Reshaping an antibody against a staphylococcal LSM domain protein

A tyrosine on a beta strand stands out at a binding site rich in aspartate and glutamate. It belongs to the target, an LSM domain protein from Staphylococcus marylandisciuri, and the binder is an antibody Fv. Nothing here is measured: all structures and effects on binding are computed.

Target sequence: MSFKLWEFEYKQVEMRLDNGKILKGTAFDFDDKEDNDSGYDSISIKTAGGTFDIDENRIVSIKEIK

Starting antibody: VH: EVQLVESGPALVKPTQTLTLTCSFSGFSLSTSRVHVSWIRQPPGKALEWLALIVILDSSDYITYSSSLKTRLTISKDTSKSQVVLTMTNMDPVDTATYYCARSGGSGPGSYKPFDLWGRGTLVTVSS VL: QPVLTQPPSASGTPGQRVTISCSGSSSNSKLRGVSWYQQVPGTAPKLLIYGKSNRASGVPDRFSGSKSATSASLAISGLQSEDEADYYCAAVGKGIDGETVFGGGTKLTVL

Co-folded model of the target and the binder:
Amino acid sequence: MSFKLWEFEYKQVEMRLDNGKILKGTAFDFDDKEDNDSGYDSISIKTAGGTFDIDENRIVSIKEIK
Amino acid sequence: EVQLVESGPALVKPTQTLTLTCSFSGFSLSTSRVHVSWIRQPPGKALEWLALIVILDSSDYITYSSSLKTRLTISKDTSKSQVVLTMTNMDPVDTATYYCARSGGSGPGSYKPFDLWGRGTLVTVSS
Amino acid sequence: QPVLTQPPSASGTPGQRVTISCSGSSSNSKLRGVSWYQQVPGTAPKLLIYGKSNRASGVPDRFSGSKSATSASLAISGLQSEDEADYYCAAVGKGIDGETVFGGGTKLTVL
């Protein structure tokens, strides 16, 4: 599923992962699949519990939150 | 044609506050996702990134060099097409050419980091 | 924060191929958004390469770039005297607050 992850940069987001985890925080550092070694688009998320770099194939849903 | 021009004092005394203005022409700061950075270069030395402002429809995103964070403030004035950097407690080691630079584009394959630079302005910090 | 290490100097003769490396210092930090800049003395830097290997507008195809997770390389083929300049890499470390880091720069001399 394609999410146009670059549109979420610098926004507060809720991201649901394929393992059922939900991450809330600031999205940043979009990396396109041609630059990324994983072969997927990716985006980082800064949460209260840490910062995570997430490949698009692991994302079930992402939405902006206020 | 798109241009950036830095302006500010050529000479600053130690402990004073430096204020630099980056003036833009040929594009609007109110268009989405405009990225503007300040970068400096001491004479004969490497480039050092200072600050970024990303201009958004909502709140702007701002980040600073971690080593200089307590001394820097970046802001915008969209009506004047300007981005302003303030740096407090200037010291002779802060003598450098100061550049503003834009990063253009968004989305895959379109983002071009620092694709447009001002010509720079030399700031000398001396008693 | 990753430190980007470049050789302080490089040299070549006209027509040769020269490479300039850019290495991250932290084995656990991945680099993103690697870009290369040319700076002729007395002038502002100019974007050469962005992303993995994209050339900026007006940059000759003899300039090329490549990247791995923690390092990057700029190659200049068919070296010309006007290529004598300082060259900088820049990147953002993955998982860091969007802070850009420049390499220390490489002075290229054309012999």
């Amino acid at each position: 599923m394609s999410f146009k992850l670059w549109e979420f940069e610098y926004k507060q987001v809720e991201m649901r992962l394929d393992n059922g985890k939900i991450l809330k925080g600031t999205a940043f550092d979009f990396d396109d699949k041609e630059d990324n070694d994983s072969g997927y688009d990716s985006i980082s998320i800064k949460t209260a519990g840490g910062t995570f770099d997430i490949d698009e194939n692991r994302i079930v849903s992402i939405k902006e939150i206020k | 044609e798109v241009q950036l021009v830095e302006s500010g004092p050529a000479l600053v005394k130690p402990t004073q506050t430096l204020t630099l203005t980056c003036s833009f022409s040929g594009f609007s700061l109110s268009t989405s996702r405009v990225h503007v950075s300040w970068i400096r270069q001491p004479p004969g030395k490497a480039l050092e990134w200072l600050a970024l402002i990303v201009i958004l429809d909502s709140s702007d995103y701002i980040t600073y060099s971690s080593s200089l964070k307590t001394r820097l403030t970046i802001s915008k004035d969209t009506s004047k097409s300007q981005v302003v950097l303030t740096m407090t407690n200037m010291d002779p080691v802060d003598t450098a050419t100061y550049y503003c630079a834009r990063s253009g584009g968004s989305g895959p394959g379109s983002y071009k980091p620092f694709d447009l630079w001002g010509r720079g302005t030399l700031v000398t910090v001396s008693s | 924060q990753p430190v980007l290490t470049q050789p302080p100097s490089a040299s070549g003769t006209p027509g040769q191929r020269v490479t300039i490396s850019c290495s991250g210092s932290s084995s656990n930090s991945k680099l993103r958004g690697v870009s290369w800049y040319q700076q002729v003395p007395g002038t502002a830097p100019k974007l050469l390469i962005y992303g993995k290997s994209n050339r900026a507008s007006g940059v000759p195809d003899r300039f090329s770039g490549s990247k791995s997770a923690t390092s990057a390389s700029l190659a200049i083929s068919g070296l010309q005297s006007e290529d004598e300049a300082d060259y900088y890499c820049a990147a953002v470390g993955k998982g860091i607050d969007g802070e850009t880091v420049f390499g220390g720069g490489t002075k290229l001399t054309v012999l």

Numbering is sequential along each chain. Antibody residues are marked heavy or light, and the rest are the target's. Each design is compared with the working design, the best so far.

Light G33 in CDR-L1 hydrogen-bonds to D35 through its backbone, so what does light G33P do? It is predicted to be harmless but no better, and glycine stays. Proline rests against D35 while the light K52 backbone bonds to that residue, perhaps an even exchange.

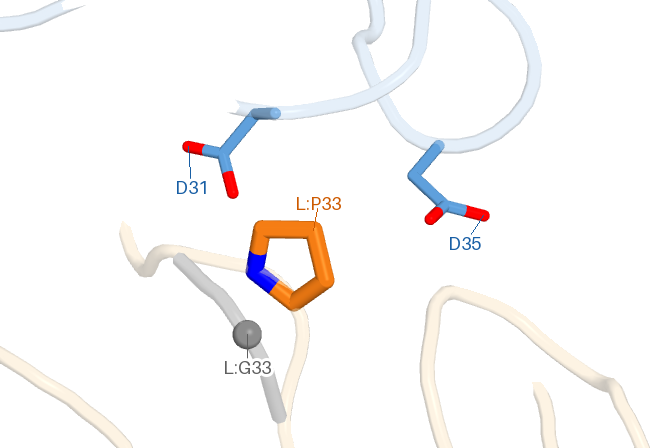
Light G33P near D31 and D35, with the old binder laid onto the new pose, the old side chain gray, the new orange and the target blue. The close-ups each come from a single predicted structure, whose polar contacts are dashed; some don't hold up in repeat predictions, and the text doesn't count them.

What follows from light G98S, at a CDR-L3 glycine that only grazes F28 and D29? The modelled interaction gets stronger, and this becomes the working design. Serine itself merely brushes D29, but light I96 settles against T26 and F28, and heavy S58 bonds to E64. Salt bridges to D53 and K46 are lost. The benefit is probably indirect, with serine restricting a flexible loop.

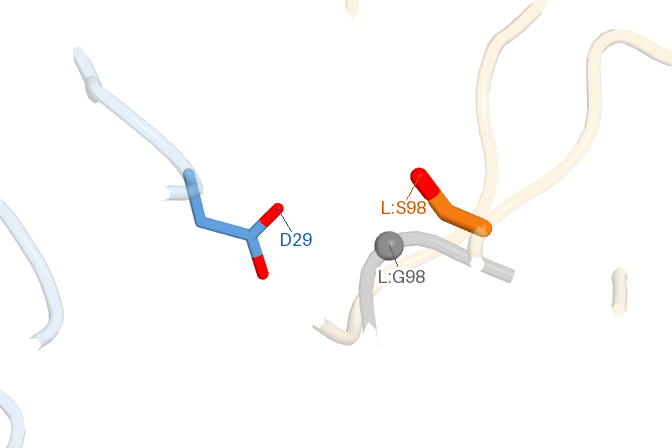
Light G98S beside D29.

Heavy S58 in CDR-H2 bonds to E64, while light R32 in CDR-L1 forms salt bridges with D29 and D31 and bonds to the F30 backbone. How does heavy S58T + light R32H fare? It is predicted to be very harmful and is dropped. Threonine hardly reaches E64, and histidine contacts both aspartates without salt bridges. Losing positive charge at an acidic patch is a likely cause, though either replacement may contribute.

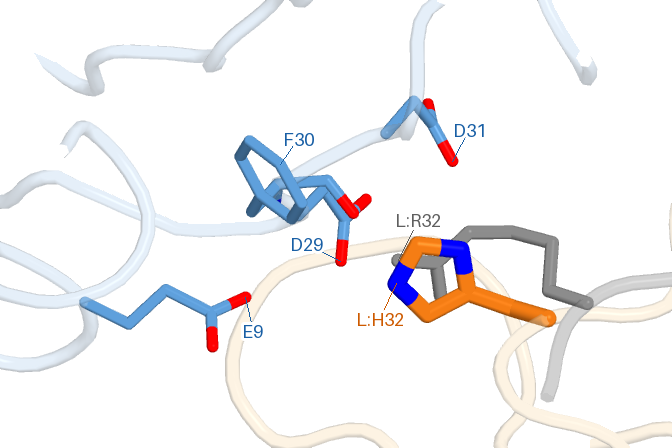
Light R32H with D29, F30 and D31.

What about light R32Y + light I96N, changing that arginine and the CDR-L3 isoleucine lying on T26, F28 and K46? The modelled interaction gets weaker, so neither is kept. In a shifted pose, tyrosine leans on D31 and bonds to D53, while asparagine makes a backbone hydrogen bond with K46. These bonds apparently cannot repay the lost salt bridges and nonpolar packing.

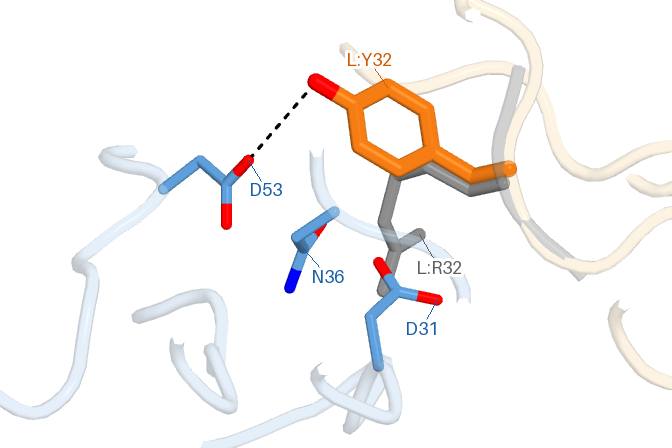
Light R32Y near D31, N36 and D53, with the old binder laid onto the new pose.

Heavy Y61 in CDR-H2 sits against Y10, the site's prominent tyrosine. What happens when heavy Y61F removes the antibody residue's hydroxyl? The replacement is predicted to be harmful and is set aside. Phenylalanine still meets Y10, so the local contact does not explain it. Despite new polar contacts from CDR-L1, light I96 leaves T26 and F28 and heavy S58 releases E64, which may be the cost.

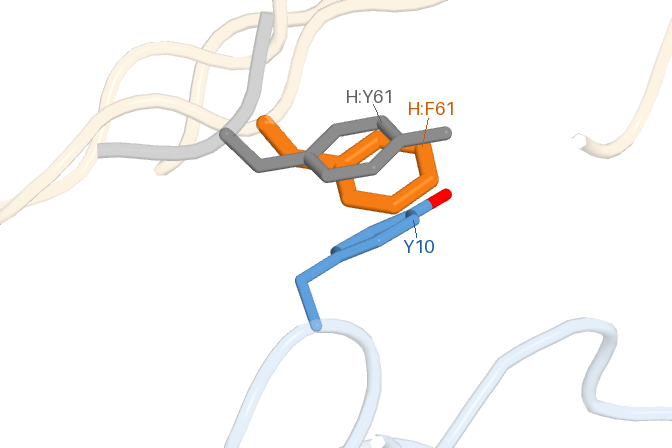
Heavy Y61F against Y10.

Heavy R33 in CDR-H1 bonds to the E9 backbone near the like-charged K11, and heavy P108 in CDR-H3 rests on W6 and F30. What comes of heavy R33N + heavy P108G? The modelled interaction weakens, and the working design stands. Asparagine bonds to the E7 backbone, but glycine holds no lasting contact. Lost packing on the aromatic rings may outweigh any relief from charge repulsion.

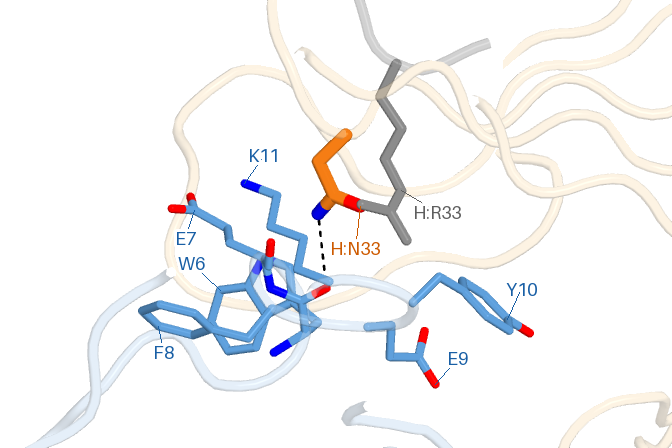
Heavy R33N beside the target stretch from W6 to K11.

Heavy H35 in CDR-H1 scarcely reaches Y10, while heavy Y61 lies against it. Where does heavy H35Y + heavy Y61F lead? The pair is predicted to be helpful, and both are carried forward. The new tyrosine hydrogen-bonds to E9, and phenylalanine stays on Y10. Since heavy Y61F alone is unfavorable, the gain probably comes from heavy Y35, whose longer side chain brings a hydroxyl to the glutamate.

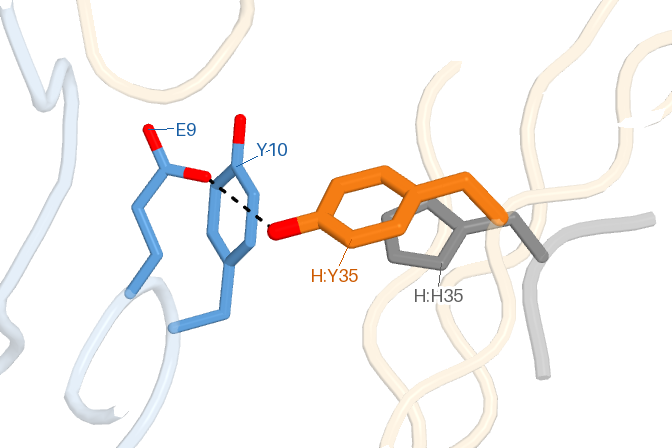
Heavy H35Y with E9 and Y10.

Heavy Y111 in CDR-H3 only skims D32, so what is the effect of heavy Y111P? The modelled interaction is about unchanged, and tyrosine remains. Proline makes no stable contact. Elsewhere, heavy D57 pairs with K11 and heavy S110 meets F30, while light K30 loses D37. The tyrosine ring seems to contribute little.

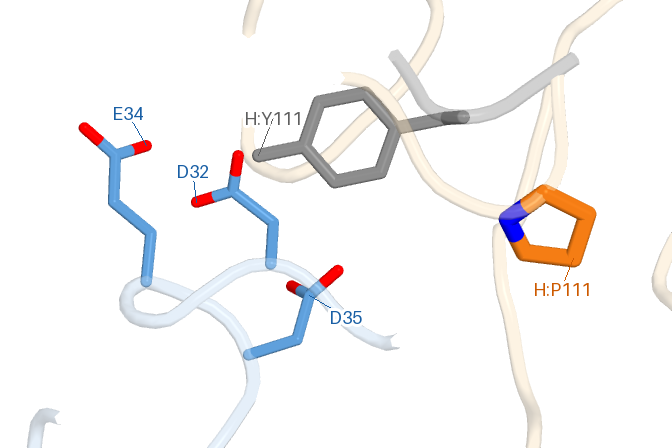
Heavy Y111P near D32, E34 and D35.

How about heavy L56Y + heavy Y111L, replacing a CDR-H2 leucine that lies on Y10 along with that same peripheral tyrosine? This design is predicted to be harmful and is discarded. Heavy Y56 spans Y10 and K11, heavy L111 grazes F30, and heavy R33 trades the backbone of E9 for that of W6. The larger ring may disturb its neighbors, but the contacts give no clear cause.

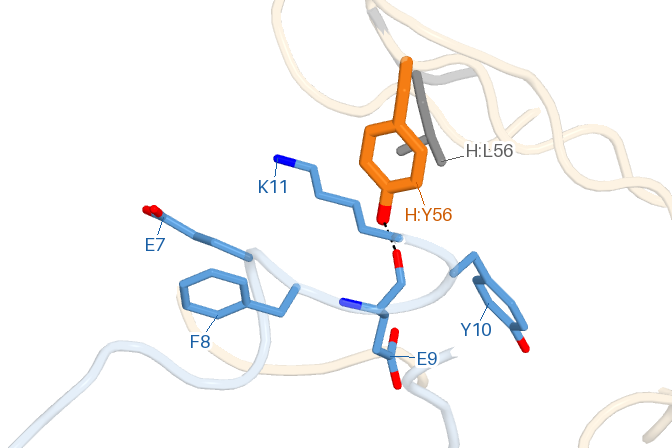
Heavy L56Y beside the target stretch from E7 to K11.

Light K30 in CDR-L1 pairs with D37 and bonds to the D35 backbone, while light R32 holds D29 and D31. What does light K30E + light R32N do? The modelled interaction gets weaker, and both basic residues stay. Glutamate finds no steady partner, and asparagine barely reaches the aspartates. Removing positive charge and adding negative charge probably suits this acidic surface poorly.

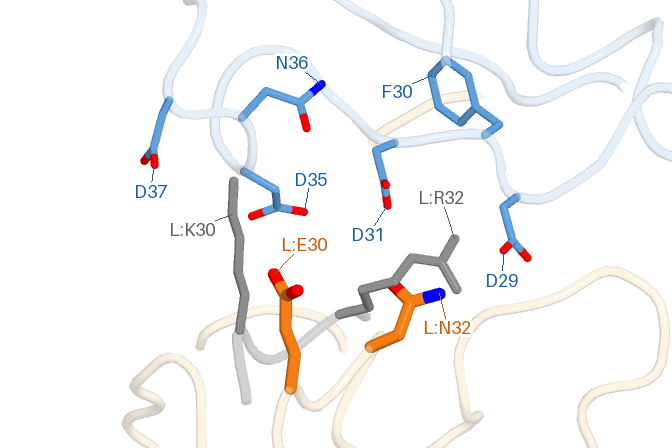
Light K30E + light R32N with D29, D31, D35 and D37.

Heavy P108 lies against W6, so how does heavy P108Y turn out? Tyrosine is predicted to be harmful here, and proline is retained. The new ring touches both W6 and D41, so wider contact is no guarantee of improvement. Its bulk may fit this part of the loop poorly.

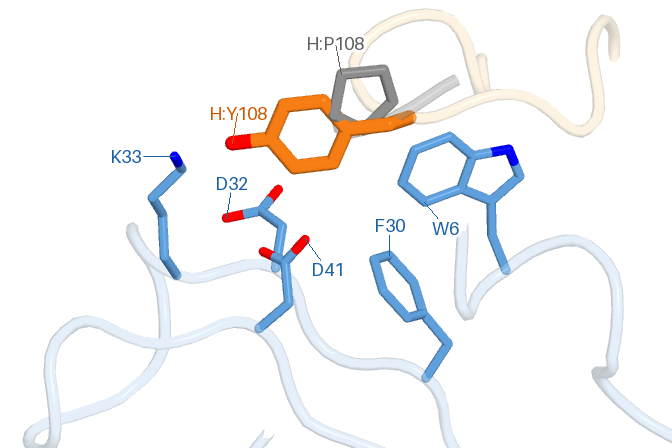
Heavy P108Y among W6, F30, D32 and D41.

What about light G93P, where a CDR-L3 glycine lightly brushes D29? A weaker modelled interaction results, leaving glycine in place. Proline has no persistent target contact, and light K30 loses D37 while light K94 gains D31. Proline may force a backbone shape that suits the loop less well.

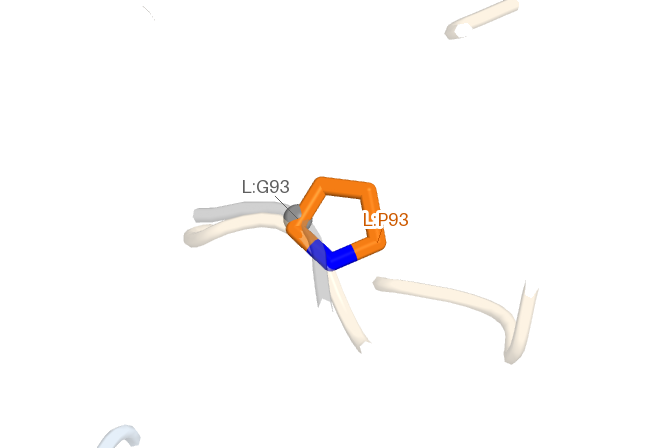
Light G93P, with no target residue close enough to draw.

Heavy K112 in CDR-H3 forms a salt bridge with E9, and light I96 covers T26, F28 and K46. What is expected of heavy K112N + light I96Q? The combination is predicted to be harmful and is not adopted. Asparagine hardly meets E9, and glutamine bonds to K46 but gives up the packing. The lost charge pair, the lost nonpolar contact or both could be responsible.

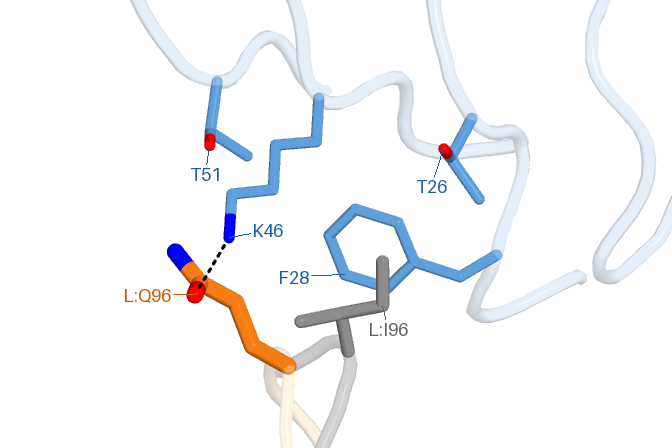
Light I96Q with T26, F28, K46 and T51.

With heavy Y35 bonded to E9 and light G33 just touching D35, what follows from heavy Y35N + light G33A? The modelled interaction gets weaker, so the working design is unchanged. Neither new residue keeps a target contact, and heavy R33 lets go of the E7 backbone. Asparagine is probably too short to reach E9, although alanine may share the blame.

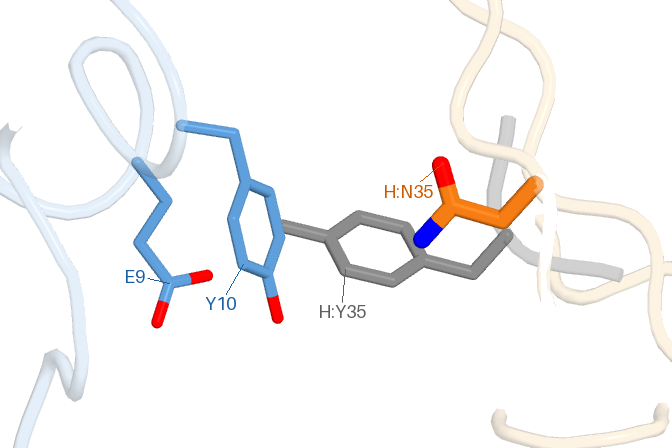
Heavy Y35N near E9 and Y10.

Heavy Y111 skims D32, and light I96 rests on T26, F28 and K46. How does heavy Y111K + light I96L compare? The modelled interaction gets stronger, and both enter the working design. Leucine keeps the isoleucine's partners and also reaches Y10, plausibly because it branches farther from the backbone. Lysine has no steady contact, though its charge may suit the acidic target at a distance. Neither can be credited alone.

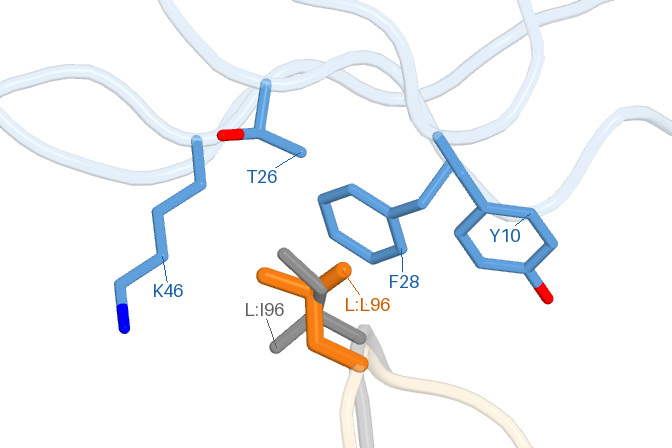
Light I96L among Y10, T26, F28 and K46.

What does heavy P108V + light L96I do, given that the proline meets W6 and the leucine spans Y10, T26, F28 and K46? It is predicted to be harmless, without a gain, and is not kept. Isoleucine loses Y10 and valine leaves W6, but heavy S110 moves against W6 and F30, possibly compensating. Neither the proline nor the leucine appears indispensable.

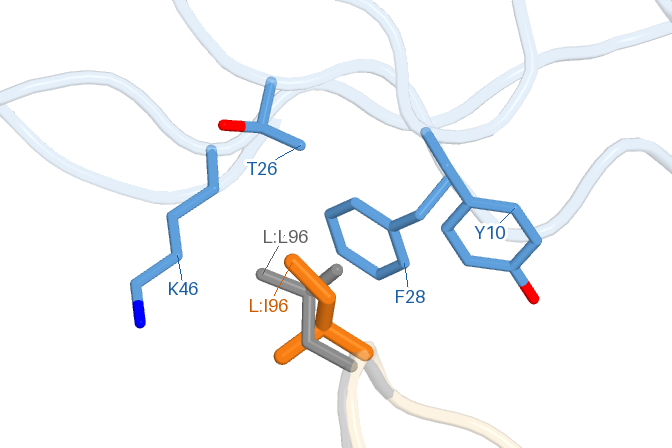
Light L96I among Y10, T26, F28 and K46.

The best design overall carries heavy H35Y + heavy Y61F + heavy Y111K + light I96L + light G98S. Its modelled interaction is far stronger than that of the starting antibody, and its interface is predicted with confidence.

Final antibody: VH: EVQLVESGPALVKPTQTLTLTCSFSGFSLSTSRVYVSWIRQPPGKALEWLALIVILDSSDFITYSSSLKTRLTISKDTSKSQVVLTMTNMDPVDTATYYCARSGGSGPGSKKPFDLWGRGTLVTVSS VL: QPVLTQPPSASGTPGQRVTISCSGSSSNSKLRGVSWYQQVPGTAPKLLIYGKSNRASGVPDRFSGSKSATSASLAISGLQSEDEADYYCAAVGKGLDSETVFGGGTKLTVL

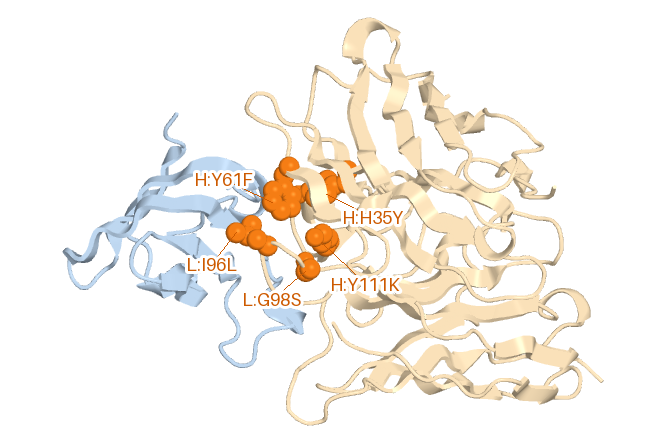
The whole final complex, with the target pale blue, the antibody pale orange and side chains that differ from the start as orange spheres.

The predictions favor a binder that surrounds Y10 with nonpolar side chains, here heavy V54, heavy L56, heavy F61 and light L96. At light 96, leucine or isoleucine covers T26, F28 and K46, whereas designs with an amide there fare worse. Beside W6, heavy 108 seems best filled by a compact nonpolar residue, while heavy 111 accepts quite different side chains.

The acidic residues call for positive charges and hydrogen-bond donors with reach: light R32 at D29 and D31, light K30 at D35 and N36, light K67 at D35, light K94 at D53, and heavy Y35 and heavy R33 around E9. Serine is favored over glycine at light 98. The predictions argue against tyrosine at heavy 108, proline at light 93 and heavy Y61F on its own. On the evidence of paired replacements, they also discourage stripping positive charge from the loops facing the acidic surface, especially at light 32.